Biochemist: The target is a DUF2285 domain-containing protein from an unclassified Mesorhizobium: MEEEAWIDNETPELAEVTPYDVAHFQTYAVLLMSEAMGLDWRKVARAILNIDAERQPERARRAWTSHLARARWLATSGCGQLQSDRLQ

The starting antibody Fv, numbered sequentially along each chain, is: VH: QVQLVQSGAEVKKPGASVKVSCKASGYTFKRNLYHWVRQAPGQGLEWMGYILTKGGLTNYHQNFKDRVTMTRDTSISTAYMELSRLRSDDTAVYYCAYMPLFLLVLFKFDPWGQGTTVTVSS VL: DIVMSQSPSSLSASVGDRVTITCKSSQSLLYSVLGANLLAWYQQKPGKSPKLLIYWASRRASGVPDRFSGSGSGTDFTLTISSLQPEDFATYYCQQSFNPGTFGQGTKLEIK

Predicted structure:
Amino acid sequence: MEEEAWIDNETPELAEVTPYDVAHFQTYAVLLMSEAMGLDWRKVARAILNIDAERQPERARRAWTSHLARARWLATSGCGQLQSDRLQ
Amino acid sequence: QVQLVQSGAEVKKPGASVKVSCKASGYTFKRNLYHWVRQAPGQGLEWMGYILTKGGLTNYHQNFKDRVTMTRDTSISTAYMELSRLRSDDTAVYYCAYMPLFLLVLFKFDPWGQGTTVTVSS
Amino acid sequence: DIVMSQSPSSLSASVGDRVTITCKSSQSLLYSVLGANLLAWYQQKPGKSPKLLIYWASRRASGVPDRFSGSGSGTDFTLTISSLQPEDFATYYCQQSFNPGTFGQGTKLEIK
């Protein structure tokens, strides 16, 4: 159940696609979409990252920032490892 | 593969509300993004907003923000758009459209529902 | 809002003609994170819903014939139909996907 996987406070910083990344690649797509389309990051953190930014503002910011940075890496440097998913 | 089937045509009086449904079949409904777009007779396409089905996250165009509500029911794979305080210039065909959430194919509307004609007249 | 301007508003052409339709945006549509211009083209026939032709400025959607191609970057984009077929007479819309999403006013392509 890839959609229900636990959200870490920070993403892996490895140069390879990890099992955590595979479990969260739709999460990463939503983050890129939200950046381009101007979604409120606090609402995204609650809905997609499952963190209440009002109760845990620093945790929410760290998770948002790291997952967005990881999504950016996956879309640019890591995209070769995602090409099988691209063909869908 | 994904198909979107919308509710039938509606005739409404000014001041009423309309709620259009968009039922998805095919793949999972849980993590999908659905756009709503309308088209007045003889006019172009006007984007109204979207709903992300996970969490019910919405984003509305400013022109509709105070009159539109987008919701969903994941148990029946259906997205909804409700427009209140209808005016005659809300007469249009209302479409739902699916946006895939895959990193390298983002930002396209495919497929579209068949459209729902809403007529607002006294 | 990003303003999308299409030209021409309408044109007449014959089967076999090469047709070009242009779309200009008031701001760059390059999303540098993806290296992609967030510009799509749709075809709409009377009484039908729009059909996706091109996304990311130049990628053809599945099932779209090779005669349709998209080009351009930044603010200037073109849809080209290399050899017009009878089924191509329709209205064409460009669309950008930043917030808020907006469409061009449409280009009606009619039989001459």
């Amino acid at each position: 159940m890839e959609e229900e996987a636990w959200i870490d406070n920070e993403t892996p910083e490895l140069a390879e696609v990890t099992p955590y990344d595979v479990a969260h690649f739709q999460t990463y797509a939503v983050l890129l979409m939200s950046e381009a389309m101007g979604l409120d990051w606090r609402k995204v953190a609650r809905a997609i990252l499952n963190i209440d930014a009002e109760r845990q503002p620093e945790r929410a910011r760290r998770a948002w920032t790291s997952h967005l940075a990881r999504a950016r890496w996956l879309a640019t440097s890591g995209c070769g490892q995602l090409q099988s998913d691209r063909l869908q | 593969q994904v198909q979107l089937v919308q509710s039938g045509a509606e005739v409404k009086k000014p001041g009423a509300s309309v709620k259009v449904s968009c039922k998805a079949s095919g793949y999972t409904f849980k993590r999908n993004l659905y756009h709503w777009v309308r088209q007045a007779p003889g006019q172009g396409l006007e984007w109204m907003g979207y709903i992300l089905t996970k969490g019910g996250l919405t984003n509305y165009h400013q022109n509709f923000k105070d009159r539109v509500t987008m919701t969903r029911d994941t148990s029946i794979s259906t997205a909804y758009m409700e427009l209140s305080r209808l005016r005659s210039d809300d007469t249009a065909v209302y479409y739902c459209a699916y946006m895939p959430l895959f990193l390298l194919v983002l930002f396209k509307f495919d497929p579209w529902g068949q459209g729902t004609t809403v007529t607002v007249s006294s | 809002d990003i303003v999308m301007s299409q030209s021409p508003s309408s044109l007449s052409a014959s089967v076999g003609d090469r047709v070009t339709i242009t779309c200009k945006s008031s701001q760059s549509l390059l999303y540098s994170v993806l290296g992609a211009n967030l510009l799509a083209w749709y075809q709409q026939k009377p009484g039908k819903s729009p059909k996706l032709l091109i996304y990311w400025a130049s990628r053809r959607a599945s099932g779209v014939p090779d005669r349709f191609s998209g080009s351009g970057s930044g603010t200037d984009f073109t849809l080209t139909i290399s050899s017009l077929q009878p089924e191509d007479f329709a209205t064409y819309y460009c669309q950008q996907s930043f917030n808020p999403g907006t469409f061009g006013q449409g280009t009606k392509l009619e039989i001459k």

Structural biologist: Every structure here, and every gain, loss or tie in binding, is computed rather than measured.

Biochemist: Is the VH L52->K mutant a stronger binder than the starting design, or a weaker one?

Structural biologist: A far weaker one, by prediction. The leucine rests against target V30 and I48, whereas the lysine mutant cannot be placed reliably on the target. That nonpolar patch probably makes a poor home for a charge.

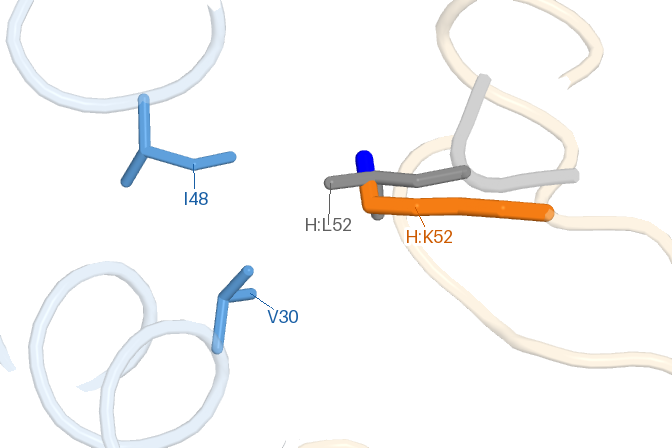
VH L52->K beside target V30 and I48, with the old side chain gray, the new one orange and target residues blue. Only one of the repeated predictions is pictured each time, with dashes for its possible hydrogen bonds; the text counts only contacts that most of the models share.

Biochemist: Does VL Y31->D reduce binding?

Structural biologist: Yes, predicted binding falls sharply. The tyrosine hydrogen-bonds to target E35 and the backbone of L32, and lies against A36. With aspartate, no dependable binding arrangement emerges. It is likely too short to replace those contacts, and E35 may repel it.

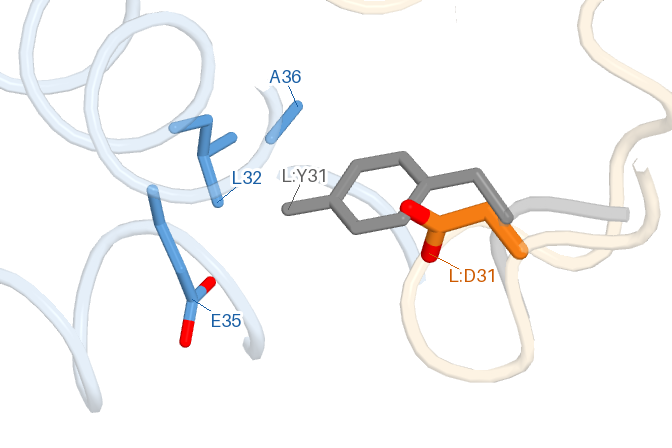
VL Y31->D with target L32, E35 and A36.

Biochemist: Would VL V33->L hurt how the antibody sticks?

Structural biologist: No real effect is expected. Valine touches target R72, and leucine also reaches L32, E35 and L68. VL L34 gains contact with target L32 while VH L103 loses it, so the changes may offset each other. Valine stays.

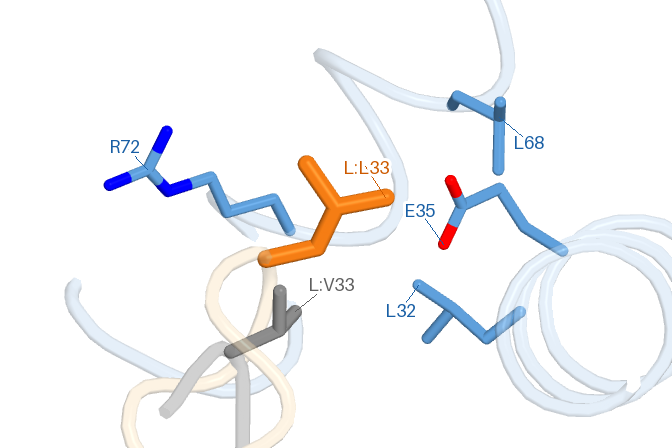
VL V33->L with target L32, E35, L68 and R72.

Biochemist: Briefly, VH L103->Y and binding?

Structural biologist: Little predicted change. Leucine sits against target Y28, A29 and L32, while tyrosine meets F25 instead. Its CDR-H3 neighbors adjust, with VH L104 reaching target A75 and VH L106 leaving target A29. The loop seems to accommodate the ring without profiting, so leucine remains.

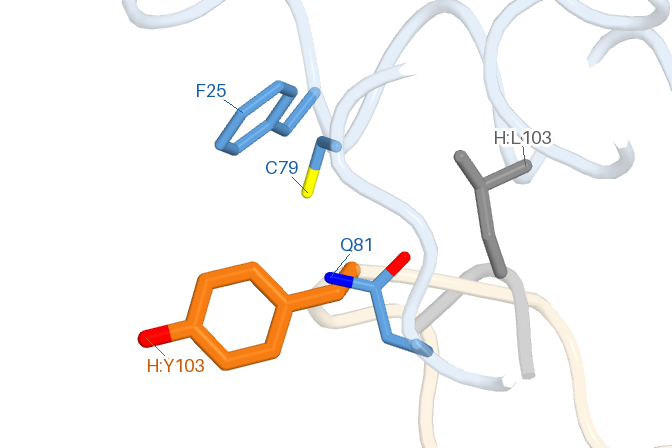
VH L103->Y with target F25, C79 and Q81, the old binder superimposed on the new pose.

Biochemist: Does VH R31->Y make a stronger binder or a weaker one?

Structural biologist: A much stronger one in the predictions, and it becomes the best design so far. Arginine in this CDR-H1 position only leans on target Q26. Tyrosine keeps that contact, adds a backbone hydrogen bond to Q26 and reaches I48, whose nonpolar surface plausibly suits a ring. VH K30 also gains a backbone hydrogen bond to target Q26, and VL L34 now meets target L32.

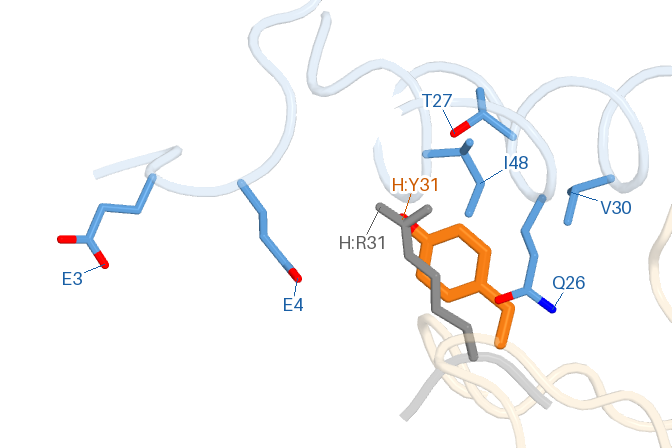
VH R31->Y with target Q26, T27, V30 and I48.

Biochemist: Does VH L33->K reduce binding relative to that design?

Structural biologist: Yes, the computed loss is large. Leucine nestles against target M33, and with lysine the complex has no convincing pose. The likely cost is burying a charge against methionine.

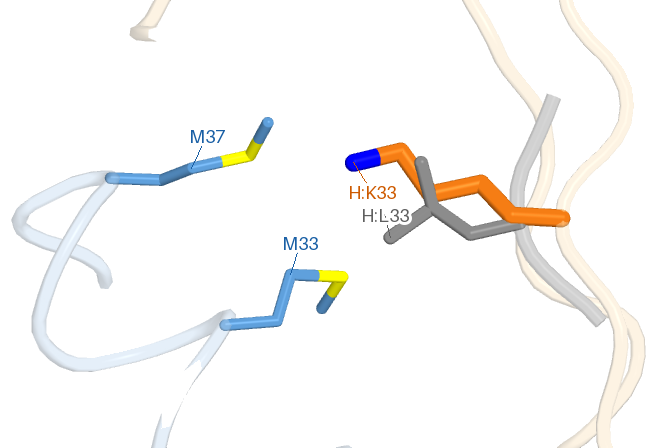
VH L33->K with target M33 and M37.

Biochemist: Would VH L101->N hurt?

Structural biologist: Yes, it is predicted to. Leucine only grazes target Q26, A29 and V30, and asparagine sits just as lightly by Q26, A29 and M33. The damage may be indirect: despite some new packing elsewhere, VH Y31 loses its backbone hydrogen bond to target Q26, and VH L103 comes away from target L32.

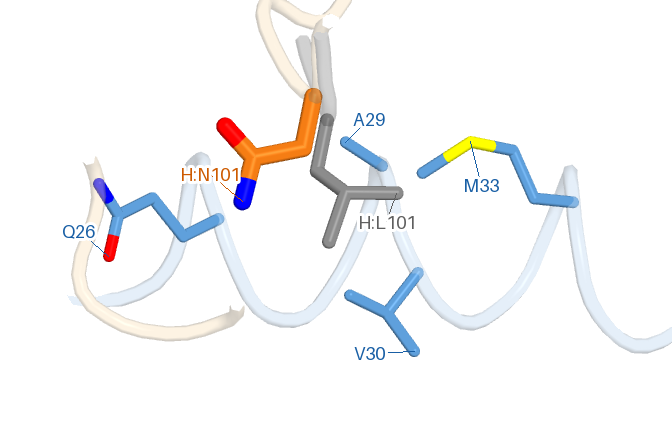
VH L101->N with target Q26, A29, V30 and M33.

Biochemist: In short, what does VL L34->S do to binding?

Structural biologist: Essentially nothing, as modelled. Leucine's packing against target L32 goes, and serine merely brushes A75 and T76. That packing appears dispensable, but with no gain the substitution is left behind.

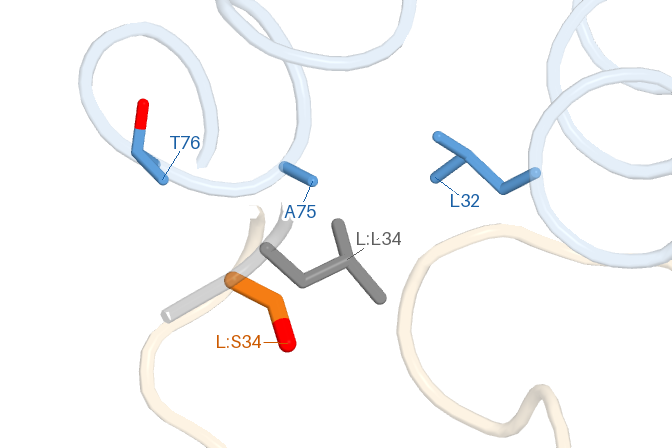
VL L34->S with target L32, A75 and T76.

Biochemist: Is VL V33->G stronger or weaker than the best design so far?

Structural biologist: Stronger, the predictions say, so it is carried forward. Glycine gives up valine's packing against target R72 and only skims the surface. However, neighboring VL S32 now hydrogen-bonds to that arginine, and VH L101 gains a backbone hydrogen bond to target Q26. Since leucine's extra contacts bring no benefit here, freedom for CDR-L1 to settle may matter more than side-chain packing.

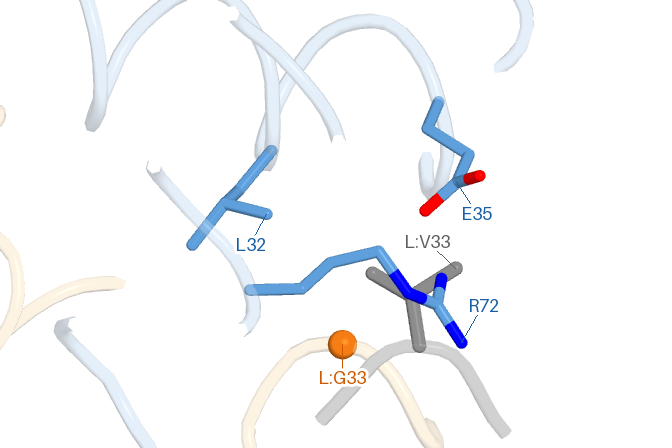
VL V33->G with target L32, E35 and R72.

Biochemist: Does VH F102->N reduce binding?

Structural biologist: No, predicted binding increases, making this the best design so far. Phenylalanine lies against target Q26, while asparagine lies against F25. VH F29 takes up contact with target Q26, VH L101 with target V30, and VH L103 with target F25. A smaller, polar residue may let the surrounding loops fit better, though some contacts go, including the VH L101 backbone hydrogen bond.

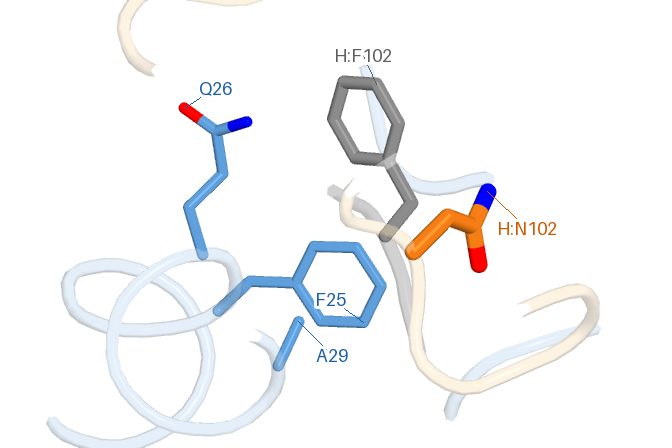
VH F102->N with target F25, Q26 and A29.

Biochemist: Would VL L34->F loosen the antibody's hold?

Structural biologist: No, binding is expected to stay level, and leucine is retained. The ring keeps the contact with target L32 and adds A75, while VH N102 loses target F25. With serine also neutral, this position seems tolerant of both size and polarity.

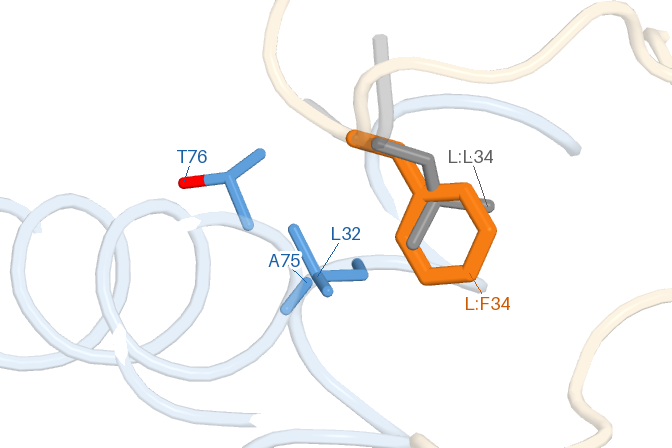
VL L34->F with target L32, A75 and T76.

Biochemist: Briefly, VL S97->D and binding?

Structural biologist: It impairs predicted binding. This CDR-L3 serine sits at the fringe of target A36 and M37, and aspartate hardly reaches M37. Elsewhere, VH H35, Y50 and L57 lose their respective packing against target M37, M33 and L39. A charge beside this nonpolar patch may unsettle it.

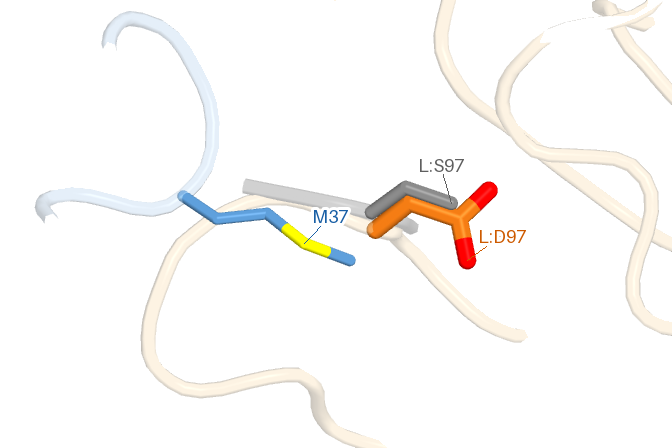
VL S97->D with target M37.

Biochemist: Which describes VL S97->I better, stronger or weaker?

Structural biologist: Neither; it is computed to bind equivalently, so serine stays. Isoleucine makes proper contact with target M37, but VL N99 loses its main-chain hydrogen bond with target A36. The site apparently accepts nonpolar bulk more readily than a negative charge.

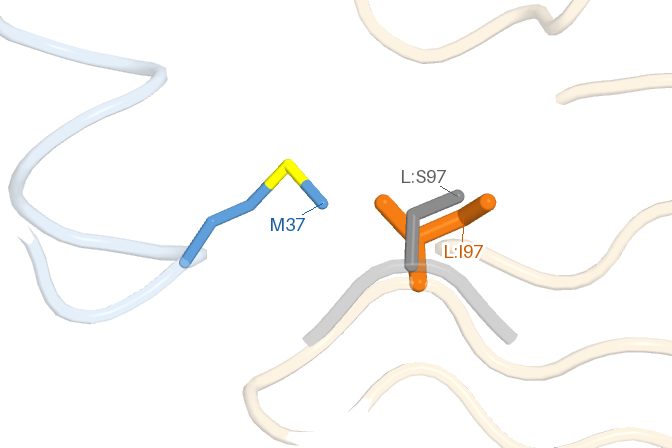
VL S97->I with target M37.

Biochemist: Does VL Y31->R reduce binding?

Structural biologist: Yes, it is predicted to. Tyrosine fits against target L32, E35 and A36 and hydrogen-bonds there, whereas arginine scarcely meets E35 and A36. VL F98 and N99 also lose their hold on target A36. Since aspartate fares badly too, the ring and its hydroxyl probably matter more than an opposite charge near target E35.

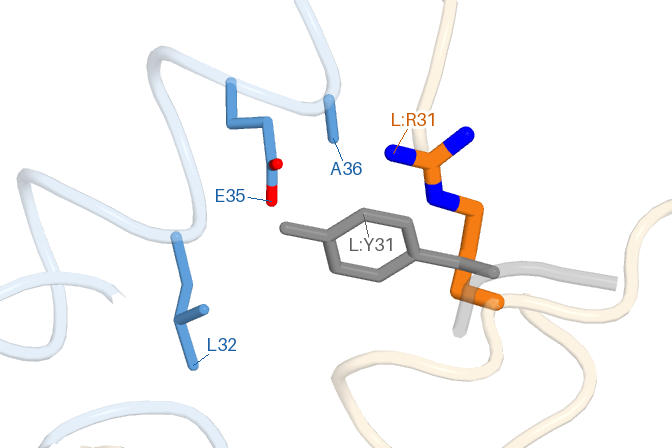
VL Y31->R with target L32, E35 and A36.

Biochemist: Would VH H35->L hurt how it sticks?

Structural biologist: No, the predictions show no real effect. Histidine touches target M37, and leucine makes no lasting contact. VH L33 and W47 pick up that methionine, which may compensate. Histidine is kept.

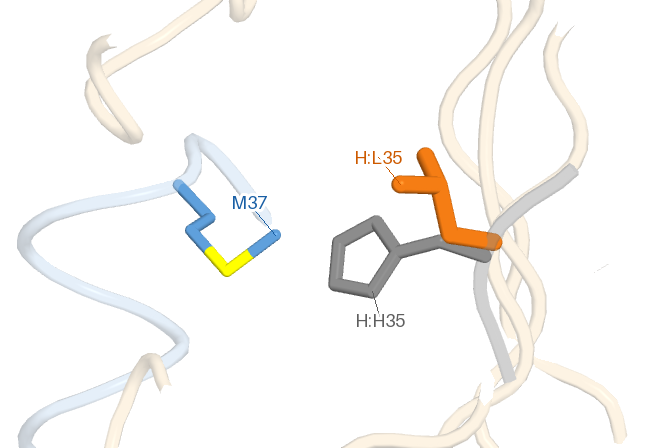
VH H35->L with target M37.

Biochemist: And the effect of VL N99->M?

Structural biologist: About none on modelled binding, so it is not adopted. Asparagine shares a backbone-to-backbone hydrogen bond with target A36 and rests against M37 and G38. Methionine maintains none of this. VH N59 gains a hydrogen bond to the backbone of target G38, but the contacts don't fully explain why the loss costs so little.

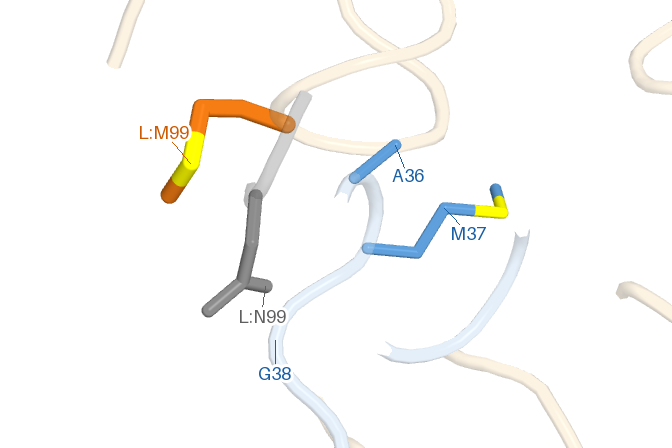
VL N99->M with target A36, M37 and G38.

Biochemist: Which design ranks best overall?

Structural biologist: The one combining VH R31->Y, VL V33->G and VH F102->N, which is predicted to bind far better than the start: VH: QVQLVQSGAEVKKPGASVKVSCKASGYTFKYNLYHWVRQAPGQGLEWMGYILTKGGLTNYHQNFKDRVTMTRDTSISTAYMELSRLRSDDTAVYYCAYMPLNLLVLFKFDPWGQGTTVTVSS VL: DIVMSQSPSSLSASVGDRVTITCKSSQSLLYSGLGANLLAWYQQKPGKSPKLLIYWASRRASGVPDRFSGSGSGTDFTLTISSLQPEDFATYYCQQSFNPGTFGQGTKLEIK

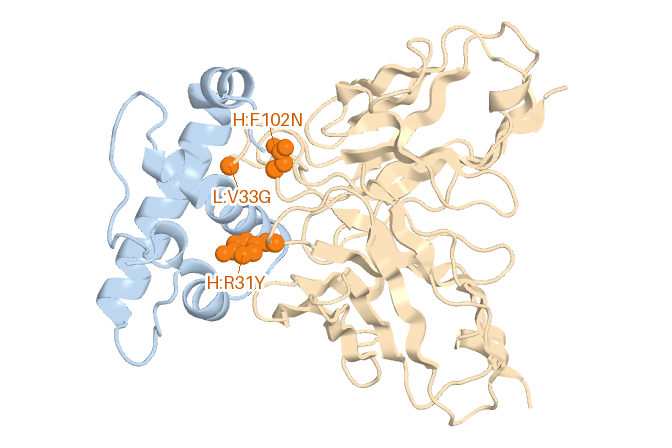
The whole final complex, with the target pale blue, the binder pale orange and side chains that differ from the start as orange spheres.

Biochemist: What does this target want from a binder?

Structural biologist: The predictions favor nonpolar cover for its helices, with well-placed hydrogen bonds. VH L33, Y50, M99 and F107 gather around target M33 and M37, VH L52 and L101 meet target V30, and VH L103 lies along target F25, Y28, A29 and L32. Tyrosine is favored at VH 31, by target Q26 and I48, and at VL 31, by target L32, E35 and A36, where in each case the residue both packs and hydrogen-bonds.

Smaller residues are favored in places, namely glycine at VL 33 and asparagine at VH 102, while extra bulk at VL 33, 34 or 97 adds contacts without a predicted gain. The substitutions to avoid are lysine at VH 33 or 52, aspartate at VL 97, asparagine at VH 101, and aspartate or arginine in place of VL Y31.